# A nanobody against a bacterial MPN domain

The site on this bacterial MPN domain-containing protein posed a mixed chemical problem. Carboxylates, which are costly to strip of water, lay beside nonpolar side chains on a helix, a strand and nearby loops, and a nanobody had to accommodate both. All structures and binding effects here came from computation, not measurement.

Target sequence: MQVQEQEPFKLEVVSVRLVKDAPLFSDHKITSPQDAVKVVGDFLCEMDREVVCVINLKSDGTPINCNIVSIGAINQTIAEPRELFKSSILSNAAGMIMVHNHPSGELVPSRQDVLMTHRILELTELMGIRLADHVIVGGDNSQYFSFSEKKLLQYPSFSFTADYNELDFGKTAMVAEKGKAR

Starting nanobody: QVQLVETGGGLVQPGGSLRLSCTASGFSFSSYKMNWVRQAPGKGLEWLSRIMQIPRYKKYADSVKGRFTISRDNAKNTLYLQMNSLQPDDTAVYFCARSPRRKGDDSLNFDSWGQGTQVTVSS

Folding the sequences together gives this model.
């Protein structure tokens, strides 16, 4: 009878790095949902499934980079907090903006969007990386929804509105156009 | 002055391949979505493909999906269209076109066009 010896477990020593893709550009520091939408909105509104962009920021709103985070099932765009925070942690970001699309063009947050936003807001408080906004885009990119503009990102006031049916989403905001004459 | 100049057209046999190039100048090429459009003899314009500012994100018309590949080299300000398995109904003038950064006026979806390059697929 031959006794099988178990090989030792191998521990690879690794380095962790962000790998650059192609750049996006902003003419301004990103201090409003309009600024964020001008950077990623055209791109996101072209997507045929839900995609989340995380824009990483310095404390003064200077953009560091943009990370395109995972596409899941239609009702599970935001997969895991660890996927949303990876680039922010590695970038030493002071803050982050989440921008995601609804392929349907509907800009009102879903119940899942609200629950995930609340969870992310709590985690950003713990991690010291401010959630500056969560913005929803869709359709022809003529309008957006901003949690910040609706005053929905104030802990604990967001906690006071955990009942989805009592949230007031108001009207969506128009995306400002850069020059109409061509 | 914005300029888009297509090259690489020509005569090719059915089943053959061509690679079109579009050299851009007068604007920040990497900041714009870029497109290929064609016009067959006696027909209207047909949109073929778009490449986003992030080059790995691409869209294709059903008529060319799987046969054509759009790409860009932002360092060279150049847009490409690799065309494989060409058939006679691919015969057309091929244009590169620049998308506006945002929704523009209603007269055109694209705010700048090249002069076009002729592709002829014939035995």
């Amino acid at each position: 009878m031959q006794v099988q010896e178990q090989e030792p477990f191998k521990l690879e020593v690794v380095s962790v790095r962000l790998v650059k893709d192609a750049p996006l550009f902003s003419d301004h520091k990103i201090t409003s949902p309009q600024d964020a939408v001008k950077v990623v909105g055209d791109f996101l509104c072209e997507m045929d499934r839900e995609v989340v962009c995380v824009i990483n920021l310095k404390s003064d709103g200077t953009p560091i980079n943009c990370n395109i985070v995972s596409i899941g099932a239609i009702n599970q765009t935001i997969a895991e907090p660890r996927e949303l925070f990876k680039s922010s942690i590695l970038s030493n970001a002071a803050g982050m903006i989440m921008v995601h699309n609804h392929p349907s063009g509907e800009l009102v947050p879903s119940r899942q969007d609200v629950l995930m936003t609340h969870r992310i807001l709590e985690l950003t408080e713990l991690m010291g990386i401010r959630l500056a906004d969560h913005v929803i885009v869709g359709g022809d990119n003529s309008q957006y929804f901003s949690f910040s503009e609706k005053k929905l990102l104030q802990y604990p006031s967001f906690s006071f509105t955990a009942d989805y049916n009592e949230l007031d989403f108001g009207k969506t905001a128009m995306v400002a156009e850069k020059g109409k004459a061509r | 002055q914005v300029q888009l100049v297509e090259t690489g057209g020509g005569l090719v046999q059915p089943g053959g391949s061509l690679r079109l190039s579009c050299t851009a100048s007068g604007f920040s090429f990497s900041s714009y979505k870029m497109n290929w459009v064609r016009q067959a003899p006696g027909k209207g314009l047909e949109w073929l493909s778009r490449i986003m500012q992030i080059p790995r994100y691409k869209k294709y018309a059903d008529s060319v999906k799987g046969r054509f590949t759009i790409s860009r080299d932002n360092a060279k300000n150049t847009l490409y269209l690799q065309m494989n398995s060409l058939q006679p109904d691919d015969t057309a003038v091929y244009f590169c076109a620049r998308s506006p950064r945002r929704k523009g006026d209603d007269s055109l979806n694209f705010d700048s066009w090249g002069q076009g390059t002729q592709v002829t697929v014939s035995s």

Residues were numbered sequentially along each chain, not by an antibody scheme. Each mutant was built on the current lead and compared with it.

## The CDR loops and the acidic surface

The first mutant had histidine in place of Arg102, a CDR3 residue that grazed target Asp42, Ala176 and Glu177. With histidine there, the binder was predicted to outperform the start, and it became the current lead. His102 packed against target Lys38, and its backbone hydrogen-bonded to target Asp42 and Asn141. Removing a long cation near a lysine may have let the loop settle.

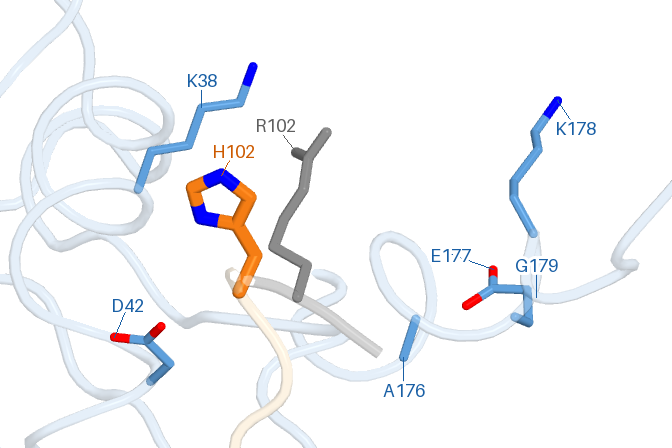
Histidine (orange) in place of Arg102 (gray), with target residues including Lys38 and Asp42 in blue. In every panel, a dashed line is a polar contact in that particular model; the description keeps to bonds found in a majority of the models.

Next came aspartate in place of Arg56, which formed a salt bridge from CDR2 to target Asp21. The predicted effect on affinity was severely detrimental. No reliable pose emerged, but reversing the charge presumably turned attraction into repulsion.

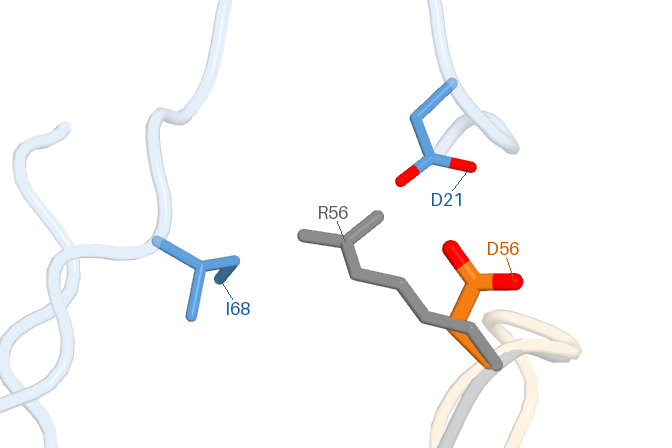
Aspartate in place of Arg56, laid onto the earlier pose, with target Asp21 and Ile68.

Asparagine in place of Gln53 was paired with arginine in place of Pro100. The CDR2 glutamine had hydrogen-bonded to target Asp42, while the CDR3 proline had no lasting contact. This mutant's computed binding was far weaker than the lead's, and its placement was uncertain. The shorter amide may have fallen short, or CDR3 may have needed proline's rigidity.

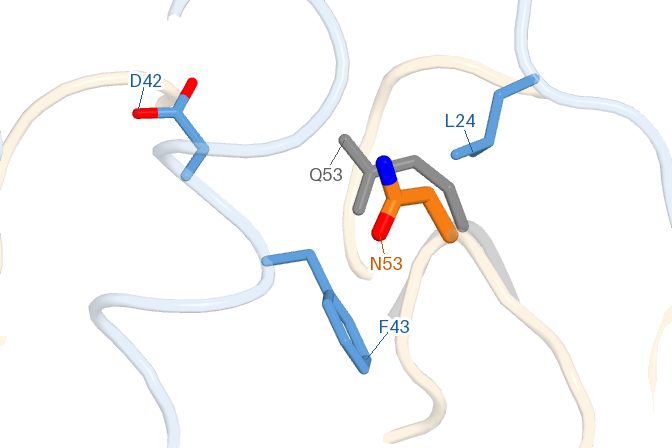
Asparagine in place of Gln53, with target Leu24, Asp42 and Phe43.

Another mutant had leucine in place of Ser30, which brushed target Phe25 from CDR1, and serine in place of Arg50, a CDR2 salt-bridge partner of target Glu46. This sequence was predicted to bind much more loosely. It gave no trustworthy pose; the missing arginine seemed the likelier cause, though neither mutation was tested alone.

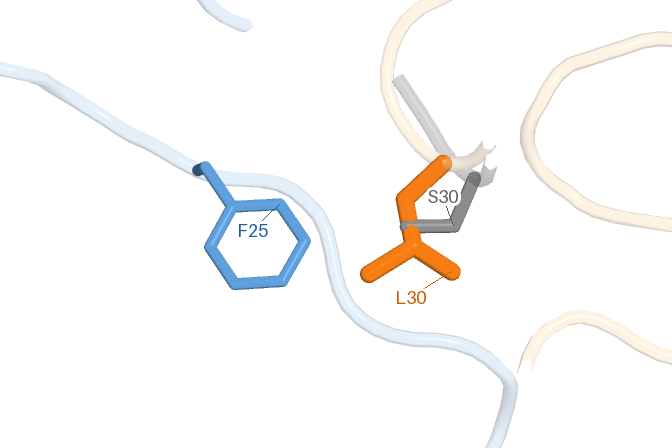
Leucine in place of Ser30, with target Phe25.

## Along CDR3

Glycine went in place of Arg101, which only skimmed target Asp42. Carrying it, the binder formed a weaker modelled interaction than the lead. Gly101 still skimmed that aspartate, binder Lys33 traded a hydrogen bond to its backbone for a salt bridge to its side chain, and binder His102 left target Lys38. Less positive charge near an acidic surface, or a floppier loop, could explain the decline.

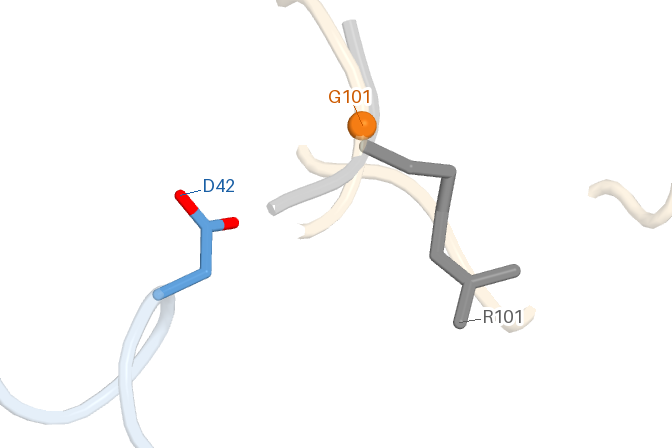
Glycine in place of Arg101, with target Asp42.

Glycine in place of His102, which rested on target Lys38, came with serine in place of Gly104, whose backbone hydrogen-bonded to that of target Asp140. With both present, the binder was predicted to roughly match the lead, which was kept. The backbone bonds at both positions survived, the Lys38 packing disappeared, and Ser104 lay against target Cys45 and Asp140. Either these side chains mattered little or their effects cancelled.

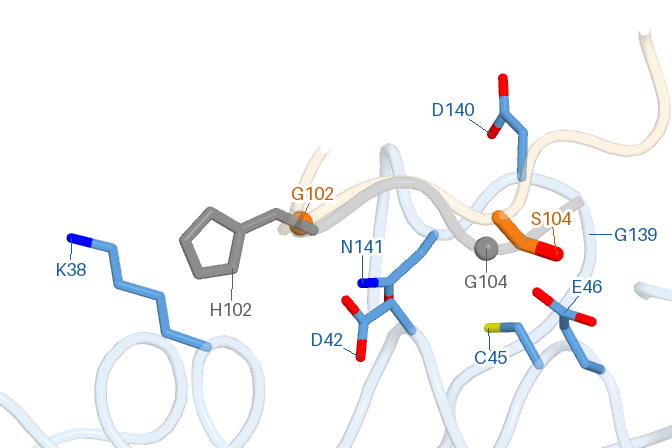
Serine in place of Gly104 and glycine in place of His102, with target Lys38, Asp42, Cys45, Asp140 and Asn141.

## The CDR1 and CDR3 flanks

In CDR1, glutamate in place of Ser30 accompanied arginine in place of Ser31; both serines had scarcely reached target Phe25. The predicted effect on affinity was strongly beneficial, and this became the current lead. Both new side chains lay against the ring, and Arg31 formed a salt bridge with target Asp27. Their methylene groups probably covered surface beyond a serine's reach, though the credit belonged to the pair.

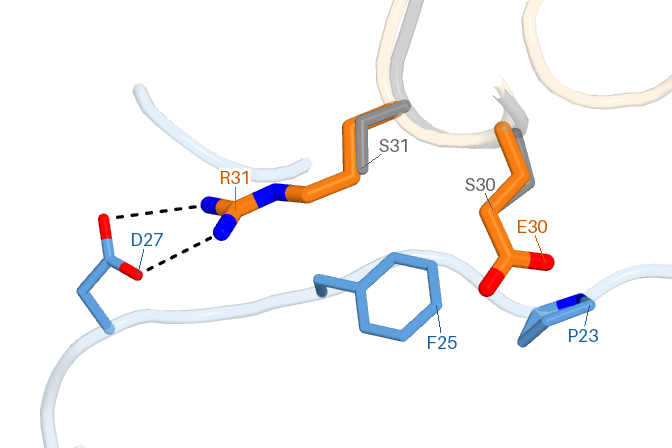
Arginine in place of Ser31 and glutamate in place of Ser30, with target Pro23, Phe25 and Asp27.

In CDR3, glutamine went in place of Lys103, which lightly touched target Asp42, Asp140 and Asn141. This mutant's computed binding was about on par with the lead's, and it was not carried forward. Gln103 stayed just as peripheral, suggesting that this charge was dispensable. A new salt bridge between binder Arg101 and target Asp27 brought no evident net benefit.

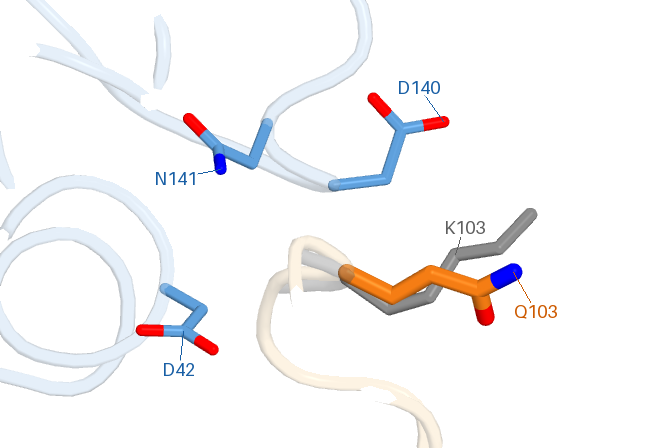
Glutamine in place of Lys103, with target Asp42, Asp140 and Asn141.

## The target helix and its surroundings

Arginine in place of Ile54 was combined with glutamine in place of Gly104. The CDR2 isoleucine had nestled against target Leu24, Phe43 and Ile68, and the glycine had bonded to the backbone of target Asp140. The sequence was predicted to bind far more loosely, with no dependable pose. A charge in that nonpolar patch was the likelier problem, although glutamine might have crowded a spot that had accommodated serine.

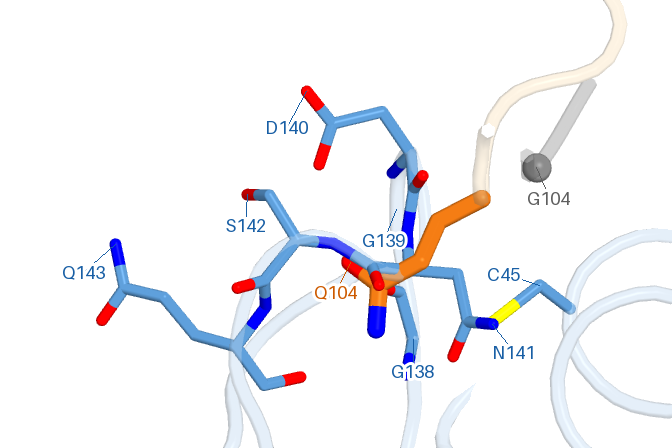
Glutamine in place of Gly104, laid onto the earlier pose, with target Cys45, Gly139, Asp140 and Asn141.

Then came arginine in place of Lys33 and isoleucine in place of Gln53. The CDR1 lysine had lain against target Asp42 and Glu46, hydrogen-bonding to the former's backbone and pairing with the latter's charge; the glutamine had also bonded to Asp42. Carrying both mutations, the binder formed a far weaker predicted interaction. Arg33 kept the salt bridge and Ile53 met target Leu24, but neither held Asp42, a plausible source of the loss.

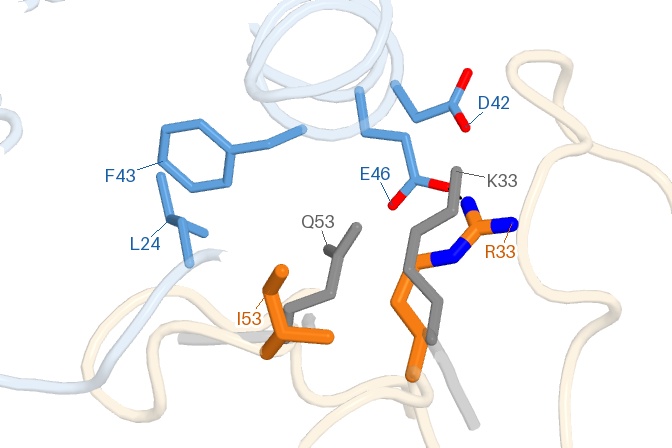
Arginine in place of Lys33 and isoleucine in place of Gln53, with target Leu24, Asp42, Phe43 and Glu46.

Phenylalanine in place of Glu30, which leaned on target Phe25, came with arginine in place of Lys59, a CDR2 residue engaging both the backbone and carboxylate of target Glu46. With these in place, the binder was predicted to underperform the lead by a wide margin. Phe30 still met Phe25 and Arg59 kept the salt bridge, but the backbone bond vanished. Binder Arg31 and Ile54 also lost their packing against target Phe25 and Ile68, respectively. The bulkier replacements may have disturbed a close fit.

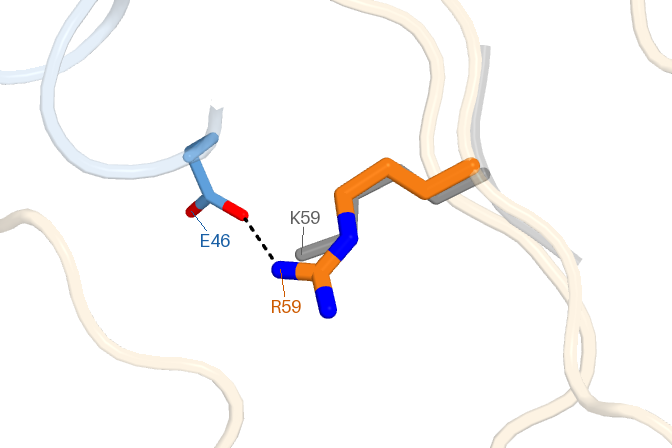
Arginine in place of Lys59, with target Glu46.

Leucine in place of Met52, which contacted target Phe43, Glu46 and Met47 from CDR2, was paired with glycine in place of His102, which lay against target Lys38 and bonded to its backbone. The expected effect on affinity was beneficial, making this the current lead. Leu52 retained target Phe43 and Glu46, and Gly102 kept its backbone bonds to target Asp42 and Asn141. Binder Gln53 reached target Leu24, while binder Ile54 exchanged target Ile68 for Ala22. The less flexible leucine may have seated CDR2 better, but its contribution was not isolated.

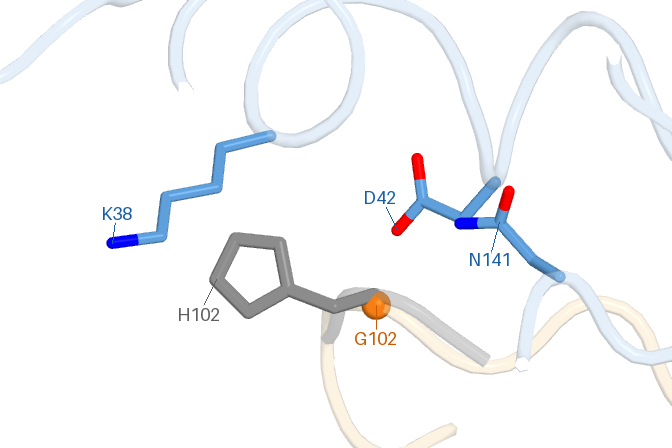
Glycine in place of His102, with target Lys38, Asp42 and Asn141.

Alanine in place of Lys33 accompanied lysine in place of Gln53; between them, the old residues had held target Leu24, Asp42 and Glu46. This mutant's computed binding was far weaker than the lead's. Ala33 hardly reached Glu46, Lys53 lay on target Phe43, and the binder shifted, pulling CDR1 off target Phe25 and Asp27. New salt bridges, from binder Lys59 to target Asp48 and binder Arg101 to target Asp42, apparently could not compensate.

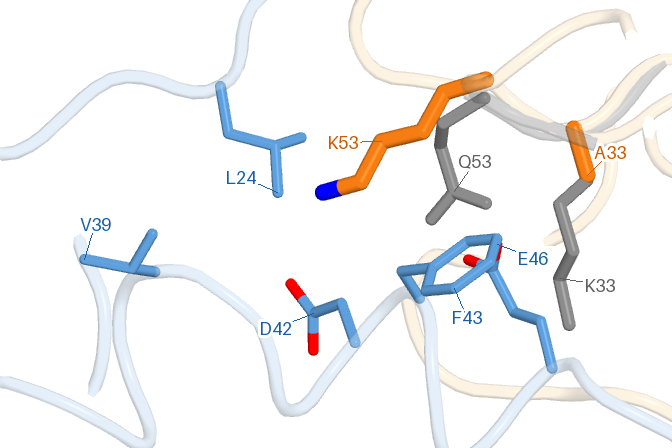
Lysine in place of Gln53 and alanine in place of Lys33, the old binder laid onto the new pose, with target Asp42, Phe43 and Glu46.

Arginine went in place of Leu52, which sat against target Phe43 and Glu46, and asparagine in place of Asp105, a CDR3 residue grazing target Glu46, Gly139 and Asp140. The sequence was predicted to bind much more loosely. In a shifted pose, Arg52 kept only Phe43, Asn105 had no stable partner, and binder Arg31 left target Phe25 and Asp27 for Asp42. A long, charged side chain probably fitted poorly where methionine and leucine had served.

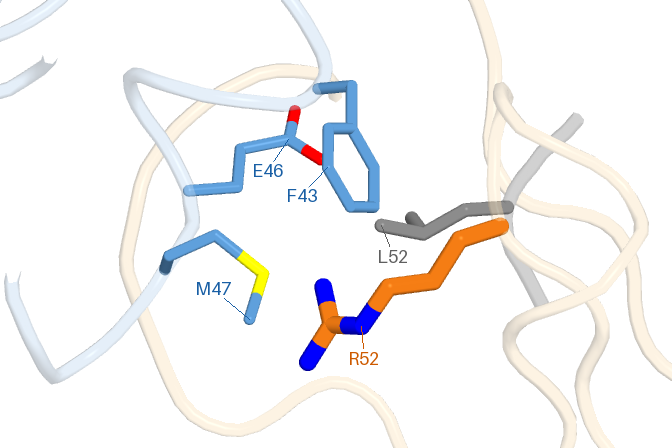
Arginine in place of Leu52, with target Phe43, Glu46 and Met47.

Alanine in place of Lys33, the partner of target Asp42 and Glu46, was also combined with serine in place of Gly104, the backbone partner of target Asp140. Carrying these, the binder formed a far weaker modelled interaction. Ala33 made no persistent contact, Ser104 merely brushed Asp140, and CDR2 rearranged its contacts, with Gln53 releasing target Leu24 and Asp42. Since Ser104 had been tolerated alongside Gly102 earlier, losing the lysine was the likelier cause.

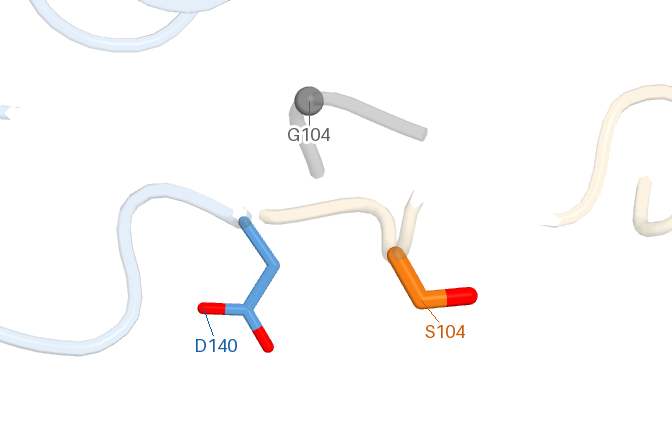
Serine in place of Gly104, the old binder laid onto the new pose, with target Asp140.

Alanines went in place of Arg50 and Arg56, the salt-bridge partners of target Glu46 and Asp21, respectively. With both alanines, the binder was predicted to fall far below the lead. No pose could be trusted, but the result agreed with the earlier mutants lacking either arginine, suggesting that one or both ion pairs mattered.

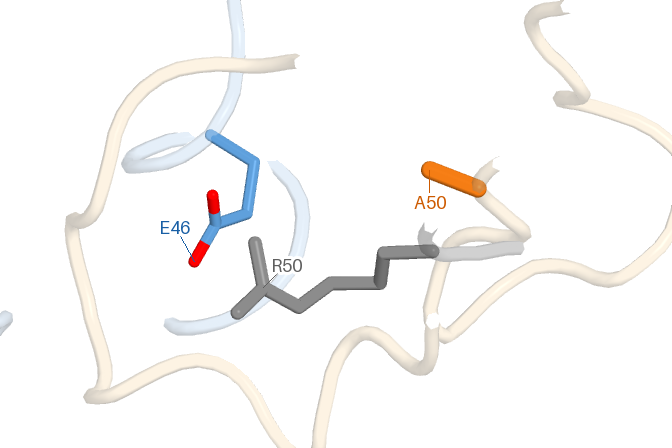
Alanine in place of Arg50, with target Glu46.

## The whole interface

The best design carried glutamate in place of Ser30, arginine in place of Ser31, leucine in place of Met52 and glycine in place of Arg102. It was predicted to bind far better than the start, through a confidently modelled interface.

Final nanobody: QVQLVETGGGLVQPGGSLRLSCTASGFSFERYKMNWVRQAPGKGLEWLSRILQIPRYKKYADSVKGRFTISRDNAKNTLYLQMNSLQPDDTAVYFCARSPRGKGDDSLNFDSWGQGTQVTVSS

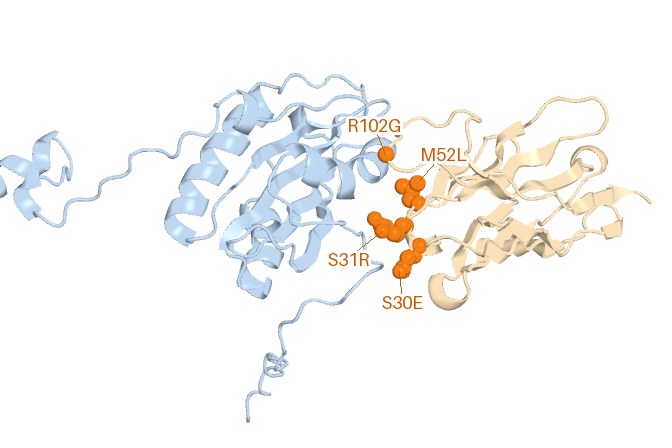
The final complex, with the target pale blue, the binder pale orange and side chains differing from the start as orange spheres.

The predictions favored well-placed cations around a nonpolar core. Binder Lys33, Arg50 and Lys59 converged on target Glu46, while binder Arg56 and Arg31 paired with target Asp21 and Asp27. Binder Leu52, Ile54 and Tyr57 covered the patch around target Phe43, binder Gln53 hydrogen-bonded to target Asp42, and long side chains at binder positions 30 and 31 covered target Phe25. CDR3 bonded through its backbone at positions 102 and 104, where glycine sufficed.

The predictions disfavored mutants that removed those cations, put charge at binder positions 52 or 54, or replaced Gln53. Even arginine in place of Lys33 or Lys59 appeared only in much poorer designs. Most of these cautions rested on paired mutations, so they applied more firmly to the combinations than to any single residue.